Target, an XRE family transcriptional regulator from Actinomycetes: MVTEQNSPHERWVPGAGRDNEEVRAGREEARLAFELGTAVRKRRLALGLTQEELARRAGLTQPALSRLESGGPTPTIGVLDRLAHALGAKLKVEFTDAA

Starting binder, a 90-residue minibinder: SAAEFSLIMTVRILNDNGEVLASFKGRIPRSLDGFSPESIARVRAAQSSLTSFSQKTPDDTLDDEQLKQMKERYDELKEAYREGAREAAQ

In silico complex, binder last:
Amino acid sequence: MVTEQNSPHERWVPGAGRDNEEVRAGREEARLAFELGTAVRKRRLALGLTQEELARRAGLTQPALSRLESGGPTPTIGVLDRLAHALGAKLKVEFTDAA
Amino acid sequence: SAAEFSLIMTVRILNDNGEVLASFKGRIPRSLDGFSPESIARVRAAQSSLTSFSQKTPDDTLDDEQLKQMKERYDELKEAYREGAREAAQ
Repeated sequence: MVTEQNSPHERWVPGAGRDNEEVRAGREEARLAFELGTAVRKRRLALGLTQEELARRAGLTQPALSRLESGGPTPTIGVLDRLAHALGAKLKVEFTDAA
Repeated sequence: SAAEFSLIMTVRILNDNGEVLASFKGRIPRSLDGFSPESIARVRAAQSSLTSFSQKTPDDTLDDEQLKQMKERYDELKEAYREGAREAAQ
């Protein structure tokens, strides 16, 4: 059983603010999630792994990995780190101020 | 709304040679409308702690301890925001 605490996706606050900036941020997040999912899929295929095998190595369910590869919500840093290791790679994360 | 902050998250996946296999960058804008001055201060302090730590971290790799500390500061920022948002919603 997976609790909401263990969600593989970045969630801040449901329903907080509904202005044009929140809508634009949602579309930007969707585009970036698609780019990430595409990269994970390509690397997985290059390594000859099934989604089930990669998911198991990364501590995800196969449906969660399938959603990620198809551009689902951005995964948590912990999930990204496990995915990078399962793909024989390393993770670098950086945060900067936007304005 | 006049009060807000934005954070840029950059993620890179690197091979053993340091070559970038995948990279993406996402902007995370958040409204601070209705937050108390104390809650705004907590959010901005947590944001500064995170970005200052990130700026001091070498660009090429993160070891396990540095990634853990990055994640902890990001989680602290999210919690500070959640608390302020809950207050503002009451």

The site combines the target's strand from K90 to D97 with helical surfaces that include L32, L36, I77 and A84. The binder's first strand pairs with that strand, its second strand lies against the helix carrying L32 and L36, and both its helices reach the target's F95. All structures and binding effects here are model predictions, and none is an experimental finding.

Each candidate makes one or more replacements in the parent, the best design up to that point. Replacements always refer to binder residues.

Could F24→V, in the second strand, boost the binder's affinity for the target? Yes, it is predicted to boost binding greatly, and this candidate becomes the parent. The phenylalanine rests on the target's L32 and L36, while the valine touches E35 and L36. The binder's V11 now reaches the target's L36 and its I28 reaches L32, although several contacts with the target's W12 disappear. A smaller side chain well suited to a strand may let its neighbours settle closer to the helix.

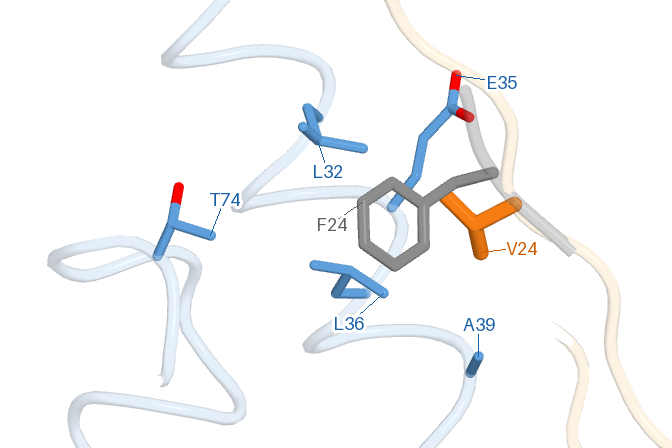
F24→V beside the target's L32, E35, L36 and A39, with the old side chain gray, the new one orange and target residues blue. In every panel, a dashed line is a polar contact in that particular model; the discussion ignores those that don't recur across predictions.

Quick check on I13→L, in the first strand: gain, loss, or wash? A predicted gain, and the replacement is carried forward. Isoleucine only grazes the target's A89 and K90, whereas leucine sits against A84. The binder's M9 also picks up the target's L32. Leucine is just as hydrophobic but branches farther from the backbone, which may suit the reach to A84.

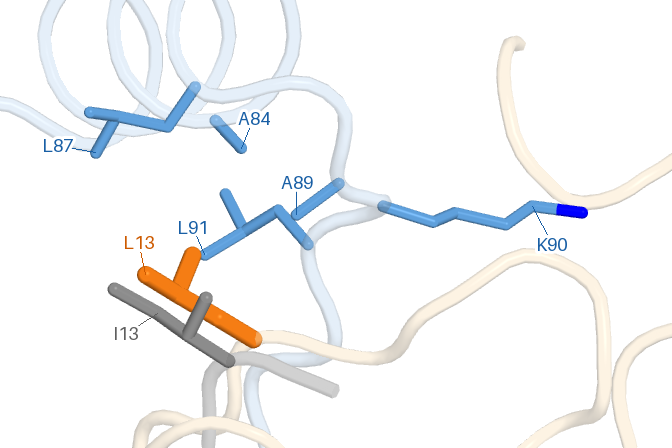
I13→L with the target's A84, L87, A89, K90 and L91.

Is the version with T51→L, in the first helix, a better binder than the parent? No, they are predicted to be on par, so the parent stays. Both side chains lie against the target's F95, T96 and D97. Hydrogen bonds from the binder's S6 to the target's A98 and from Q47 to D97 drop out. The extra hydrophobic bulk seems to buy little on this partly polar stretch.

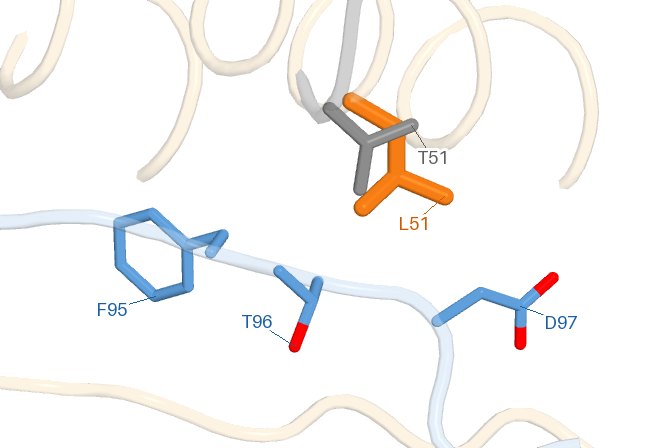
T51→L next to the target's F95, T96 and D97.

Could L67→R, in the second helix, strengthen binding? No, it is predicted to weaken binding sharply. Leucine touches the target's I77, D81 and L91, while arginine keeps only D81, forming a salt bridge with it. Other contacts shift too, with the binder's V11 leaving the target's L80 and I28 leaving L32. The new charge pair apparently cannot repay the lost hydrophobic packing.

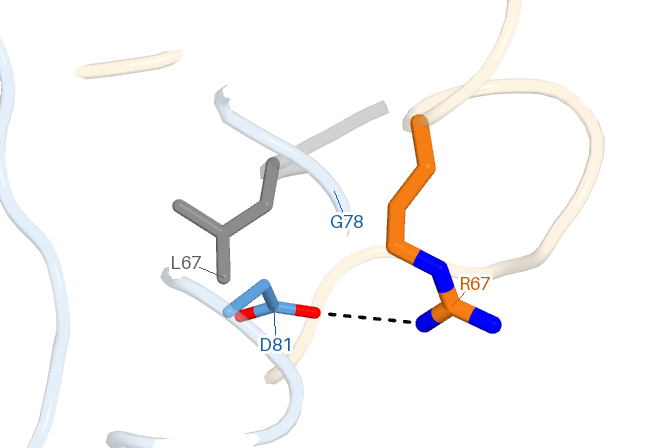
L67→R near the target's G78 and D81, with the old binder laid onto the new pose.

What about T51→L together with Y74→L and Y81→W in the second helix: gain, loss, or wash? A predicted loss. Position 51 keeps its partners. Position 74 holds on to the target's F95 and trades W12 for I77, while position 81 gives up W12 and V13 and finds no lasting replacement for them. Since T51→L alone is neutral, the tyrosine replacements are the likelier cause, but their effects cannot be separated.

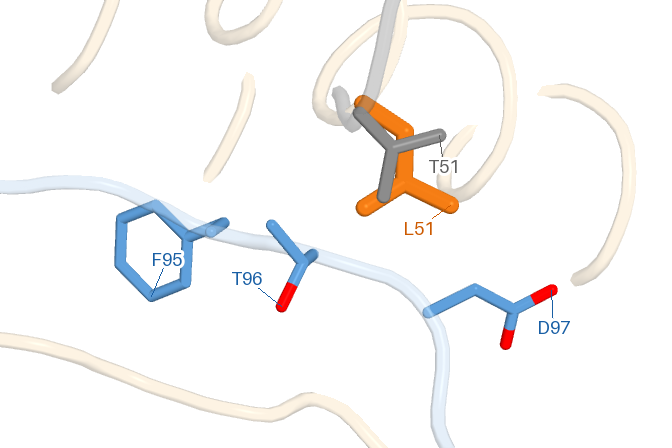
T51→L, one of this candidate's replacements, with the target's F95, T96 and D97.

Does I8→T, in the first strand, make a better binder than the parent? No, the two are on par in the prediction. Threonine loses isoleucine's contact with the target's A98 but preserves the backbone hydrogen bond to T96. That suggests the strand pairing matters more here than the side chain.

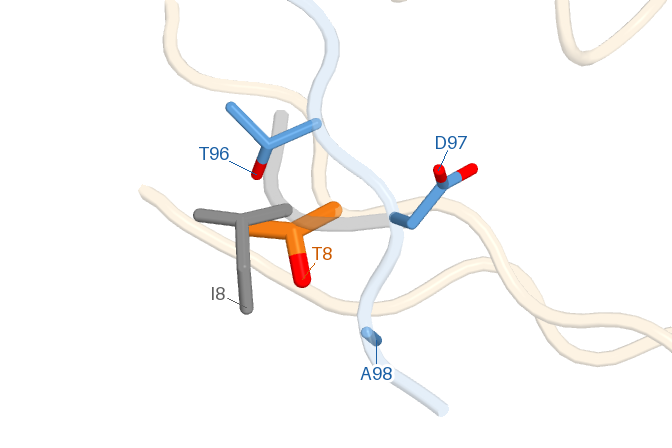
I8→T alongside the target's T96, D97 and A98.

Could A85→D, near the end of the second helix, raise affinity? No, binding is predicted to fall. Alanine touches the target's V13, whereas aspartate has no persistent partner, and the salt bridge from the binder's R30 to the target's E29 also goes. Aspartate is a poor match for a hydrophobic neighbour and less favorable in a helix, and either could contribute.

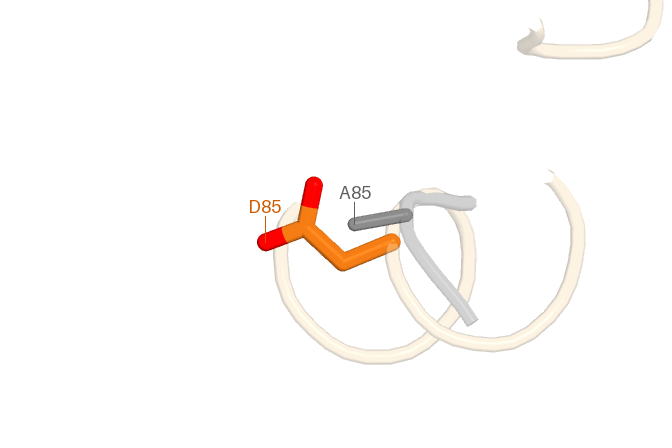
A85→D with the old binder laid onto the new pose and no target residue close enough to draw.

Is Y74→K a gain, a loss, or a wash? A large predicted loss. In the parent, this second-helix tyrosine lies against the target's W12 and F95. With lysine, the binder has no reliably predicted placement, so new contacts cannot be described. A flexible, charged side chain is plausibly a poor substitute for a ring between aromatic partners.

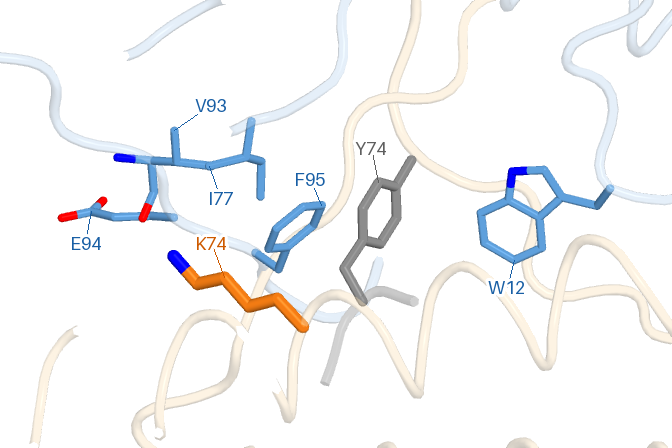
Y74→K laid onto the parent's pose, with the target's W12, I77, V93, E94 and F95.

Is the version with L50→F, in the first helix, better than the parent? No, it is predicted to be a far poorer binder. Leucine nestles against the target's F95, but the phenylalanine version yields no trustworthy arrangement of the complex. Both residues are hydrophobic, so shape is the likely problem: a rigid ring may not fit where several binder side chains already surround F95.

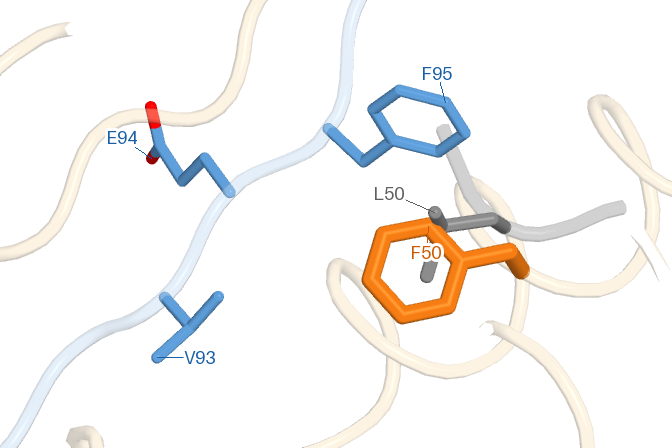
L50→F near the target's V93, E94 and F95.

Could R12→M, L13→Y and I28→E, spread across both strands, boost binding? No, together they are predicted to reduce it greatly. Methionine keeps the backbone bond to the target's K92 but loses arginine's salt bridge with E94. Tyrosine retains the target's A84, adds L87 and L91, and hydrogen-bonds to the backbone of L80. Glutamate leaves the target's L32 for W12 and sits close to the like-charged E29. The lost salt bridge, charge repulsion or crowding by tyrosine could each matter, and none is tested alone.

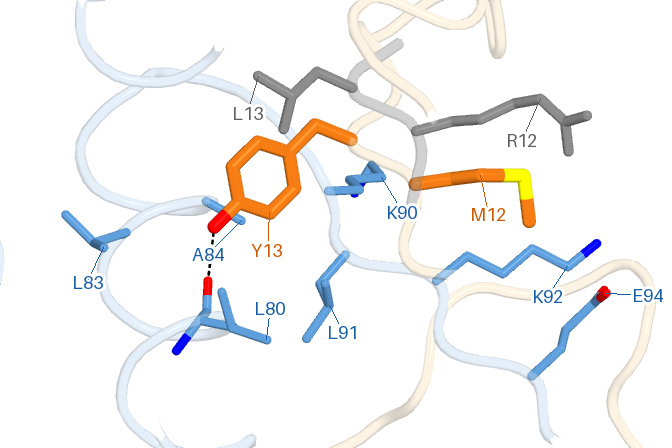
L13→Y and R12→M with the target's L80, A84, L91, K92 and E94.

How do A22→E and P29→S in the second strand, plus L62→P in a loop, come out: gain, loss, or wash? A predicted gain, and all three pass into the new parent. Alanine barely reaches the target's A39, while glutamate lies along A39, K42 and R43 and forms a salt bridge with K42. Serine only brushes the target's R24, A25 and E28, where proline sat against E28. At position 62, proline meets the target's K92, where leucine had no stable contact. An acid beside basic residues is an appealing explanation, but the credit belongs to the set.

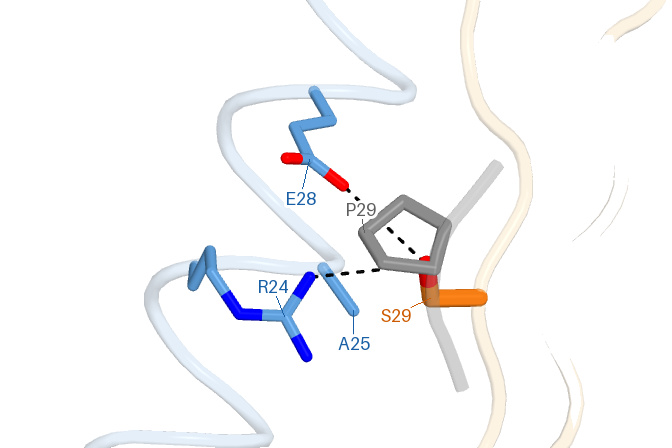
P29→S near the target's R24, A25 and E28.

Is the binder with D33→A, in a loop, better than its parent? No, they are predicted to be on par, and the aspartate stays. Alanine removes a negative charge near the target's D19 and makes no consistent contact itself, while the binder's R27 regains a salt bridge with the target's E28. Both changes look helpful, so the contacts do not explain the level result.

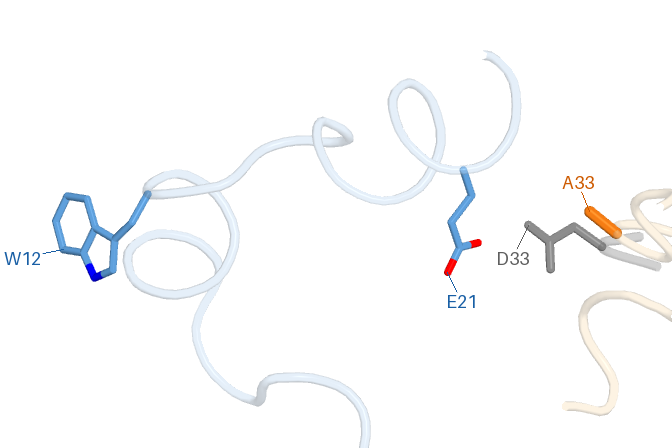
D33→A with the target's W12 and E21.

Could the strand replacements M9→E, L13→E and E22→Q improve affinity? No, the prediction is a steep drop. In the parent, M9 covers the target's V93 and F95, L13 touches A84, and E22 pairs with K42. The candidate has no dependable modelled pose. Putting acids on hydrophobic surfaces probably hurts, as may neutralizing the partner of K42, though the blame cannot be divided.

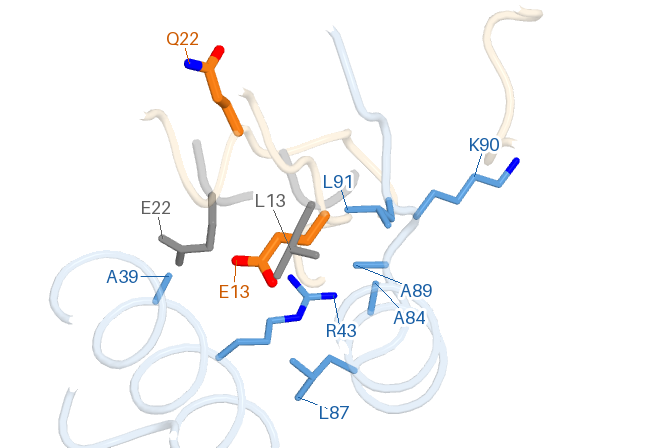
L13→E and E22→Q with the target's A39, R43, A84, L87 and L91.

Quick check on R27→N, in the second strand: gain, loss, or wash? A predicted wash, leaving the parent unchanged. Arginine lies against the target's E28 but also near the positively charged R24. Asparagine removes that repulsion and hydrogen-bonds to E28. With both charges nearby, a neutral polar residue seems to serve about equally well.

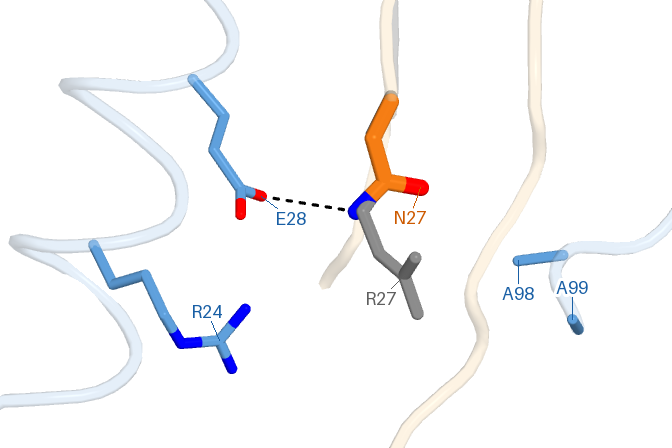
R27→N beside the target's R24 and E28.

Is the I8→E version a better binder than the parent? No, they are predicted to be on par. Glutamate keeps the backbone bond to the target's T96 and adds another hydrogen bond to it, while giving up A98. As with threonine, the inference is that this position tolerates polar side chains while the strands stay paired.

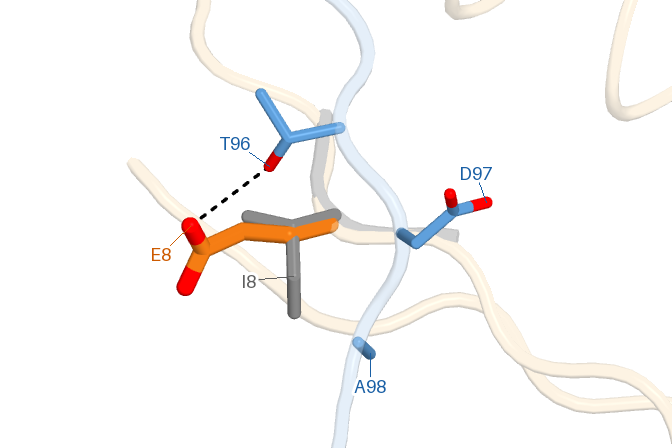
I8→E against the target's T96, D97 and A98.

Could I28→Y and S29→A in the second strand, with L67→E in the second helix, boost binding? No, they are predicted to reduce it. Tyrosine abandons the target's L32 and only skims E29, and alanine loses serine's faint contacts. Glutamate merely grazes the target's L91, K92 and V93, in place of leucine's packing on I77, D81 and L91. This echoes L67→R and fits a preference for a hydrophobic residue at 67, although the other replacements may share the cost.

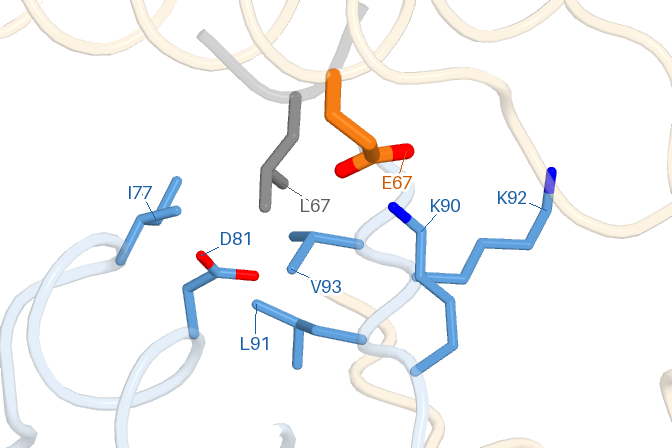
L67→E with the target's I77, D81, L91, K92 and V93.

And L7→V, I8→P and L14→S, all in the first strand: gain, loss, or wash? A predicted loss. Valine contacts the target's F95 more firmly than leucine does, proline touches D97 and A98, and positions 8 and 14 keep backbone bonds to T96 and K90. Elsewhere, the binder's Q47 loses the target's D97 and P62 loses K92. Proline lacks a backbone NH and may strain the pairing, but the contacts single out no cause.

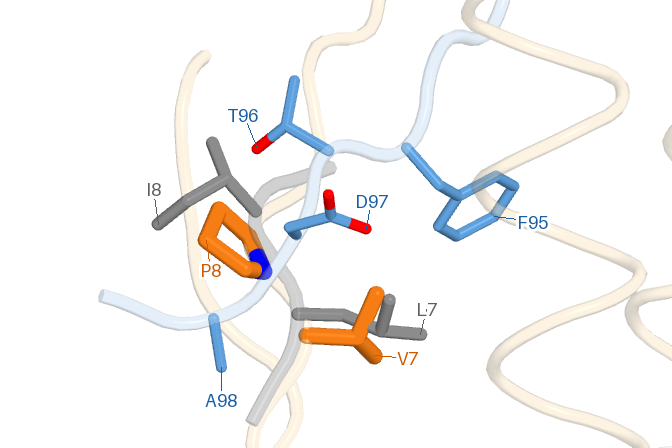
I8→P and L7→V along the target's F95, T96, D97 and A98.

The best design overall carries F24→V, I13→L, A22→E, P29→S and L62→P. It has a confidently modelled interface and is predicted to bind far better than the starting binder.

Final binder: SAAEFSLIMTVRLLNDNGEVLESVKGRISRSLDGFSPESIARVRAAQSSLTSFSQKTPDDTPDDEQLKQMKERYDELKEAYREGAREAAQ

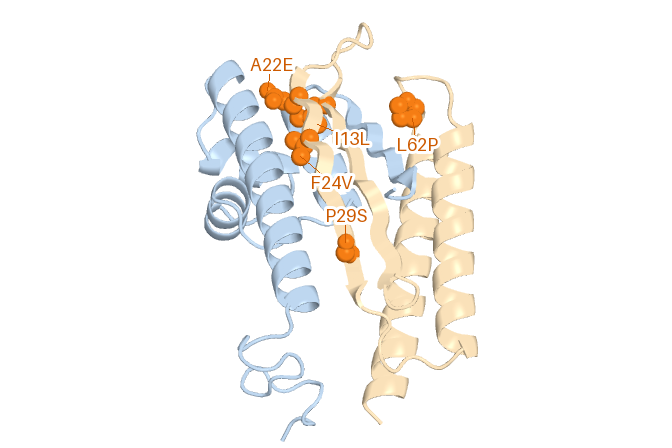
The final complex, with the target pale blue, the binder pale orange and side chains that differ from the start as orange spheres.

What does this target want from a binder? The predictions favor a strand whose backbone, at binder positions 8, 10, 12 and 14, pairs with the target's T96, E94, K92 and K90. Around the target's F95 they favor hydrophobic side chains of fitting shape: M9, L50 and Y74 in the binder. On the target's helices, they favor a compact valine at binder position 24 against L36, leucine at 13 against A84, and leucine at 67 against I77 and nearby L91. The binder's I28 on L32, and its salt bridges from R12 to E94 and E22 to K42, look worth keeping, though they are only changed in combinations.

Binder positions 8, 27, 33 and 51 tolerate the single replacements tried, without predicted benefit. The predictions argue against phenylalanine at 24 or 50, aspartate at 85, and charged residues at hydrophobic contacts such as 67 and 74, even when the charge brings a new salt bridge.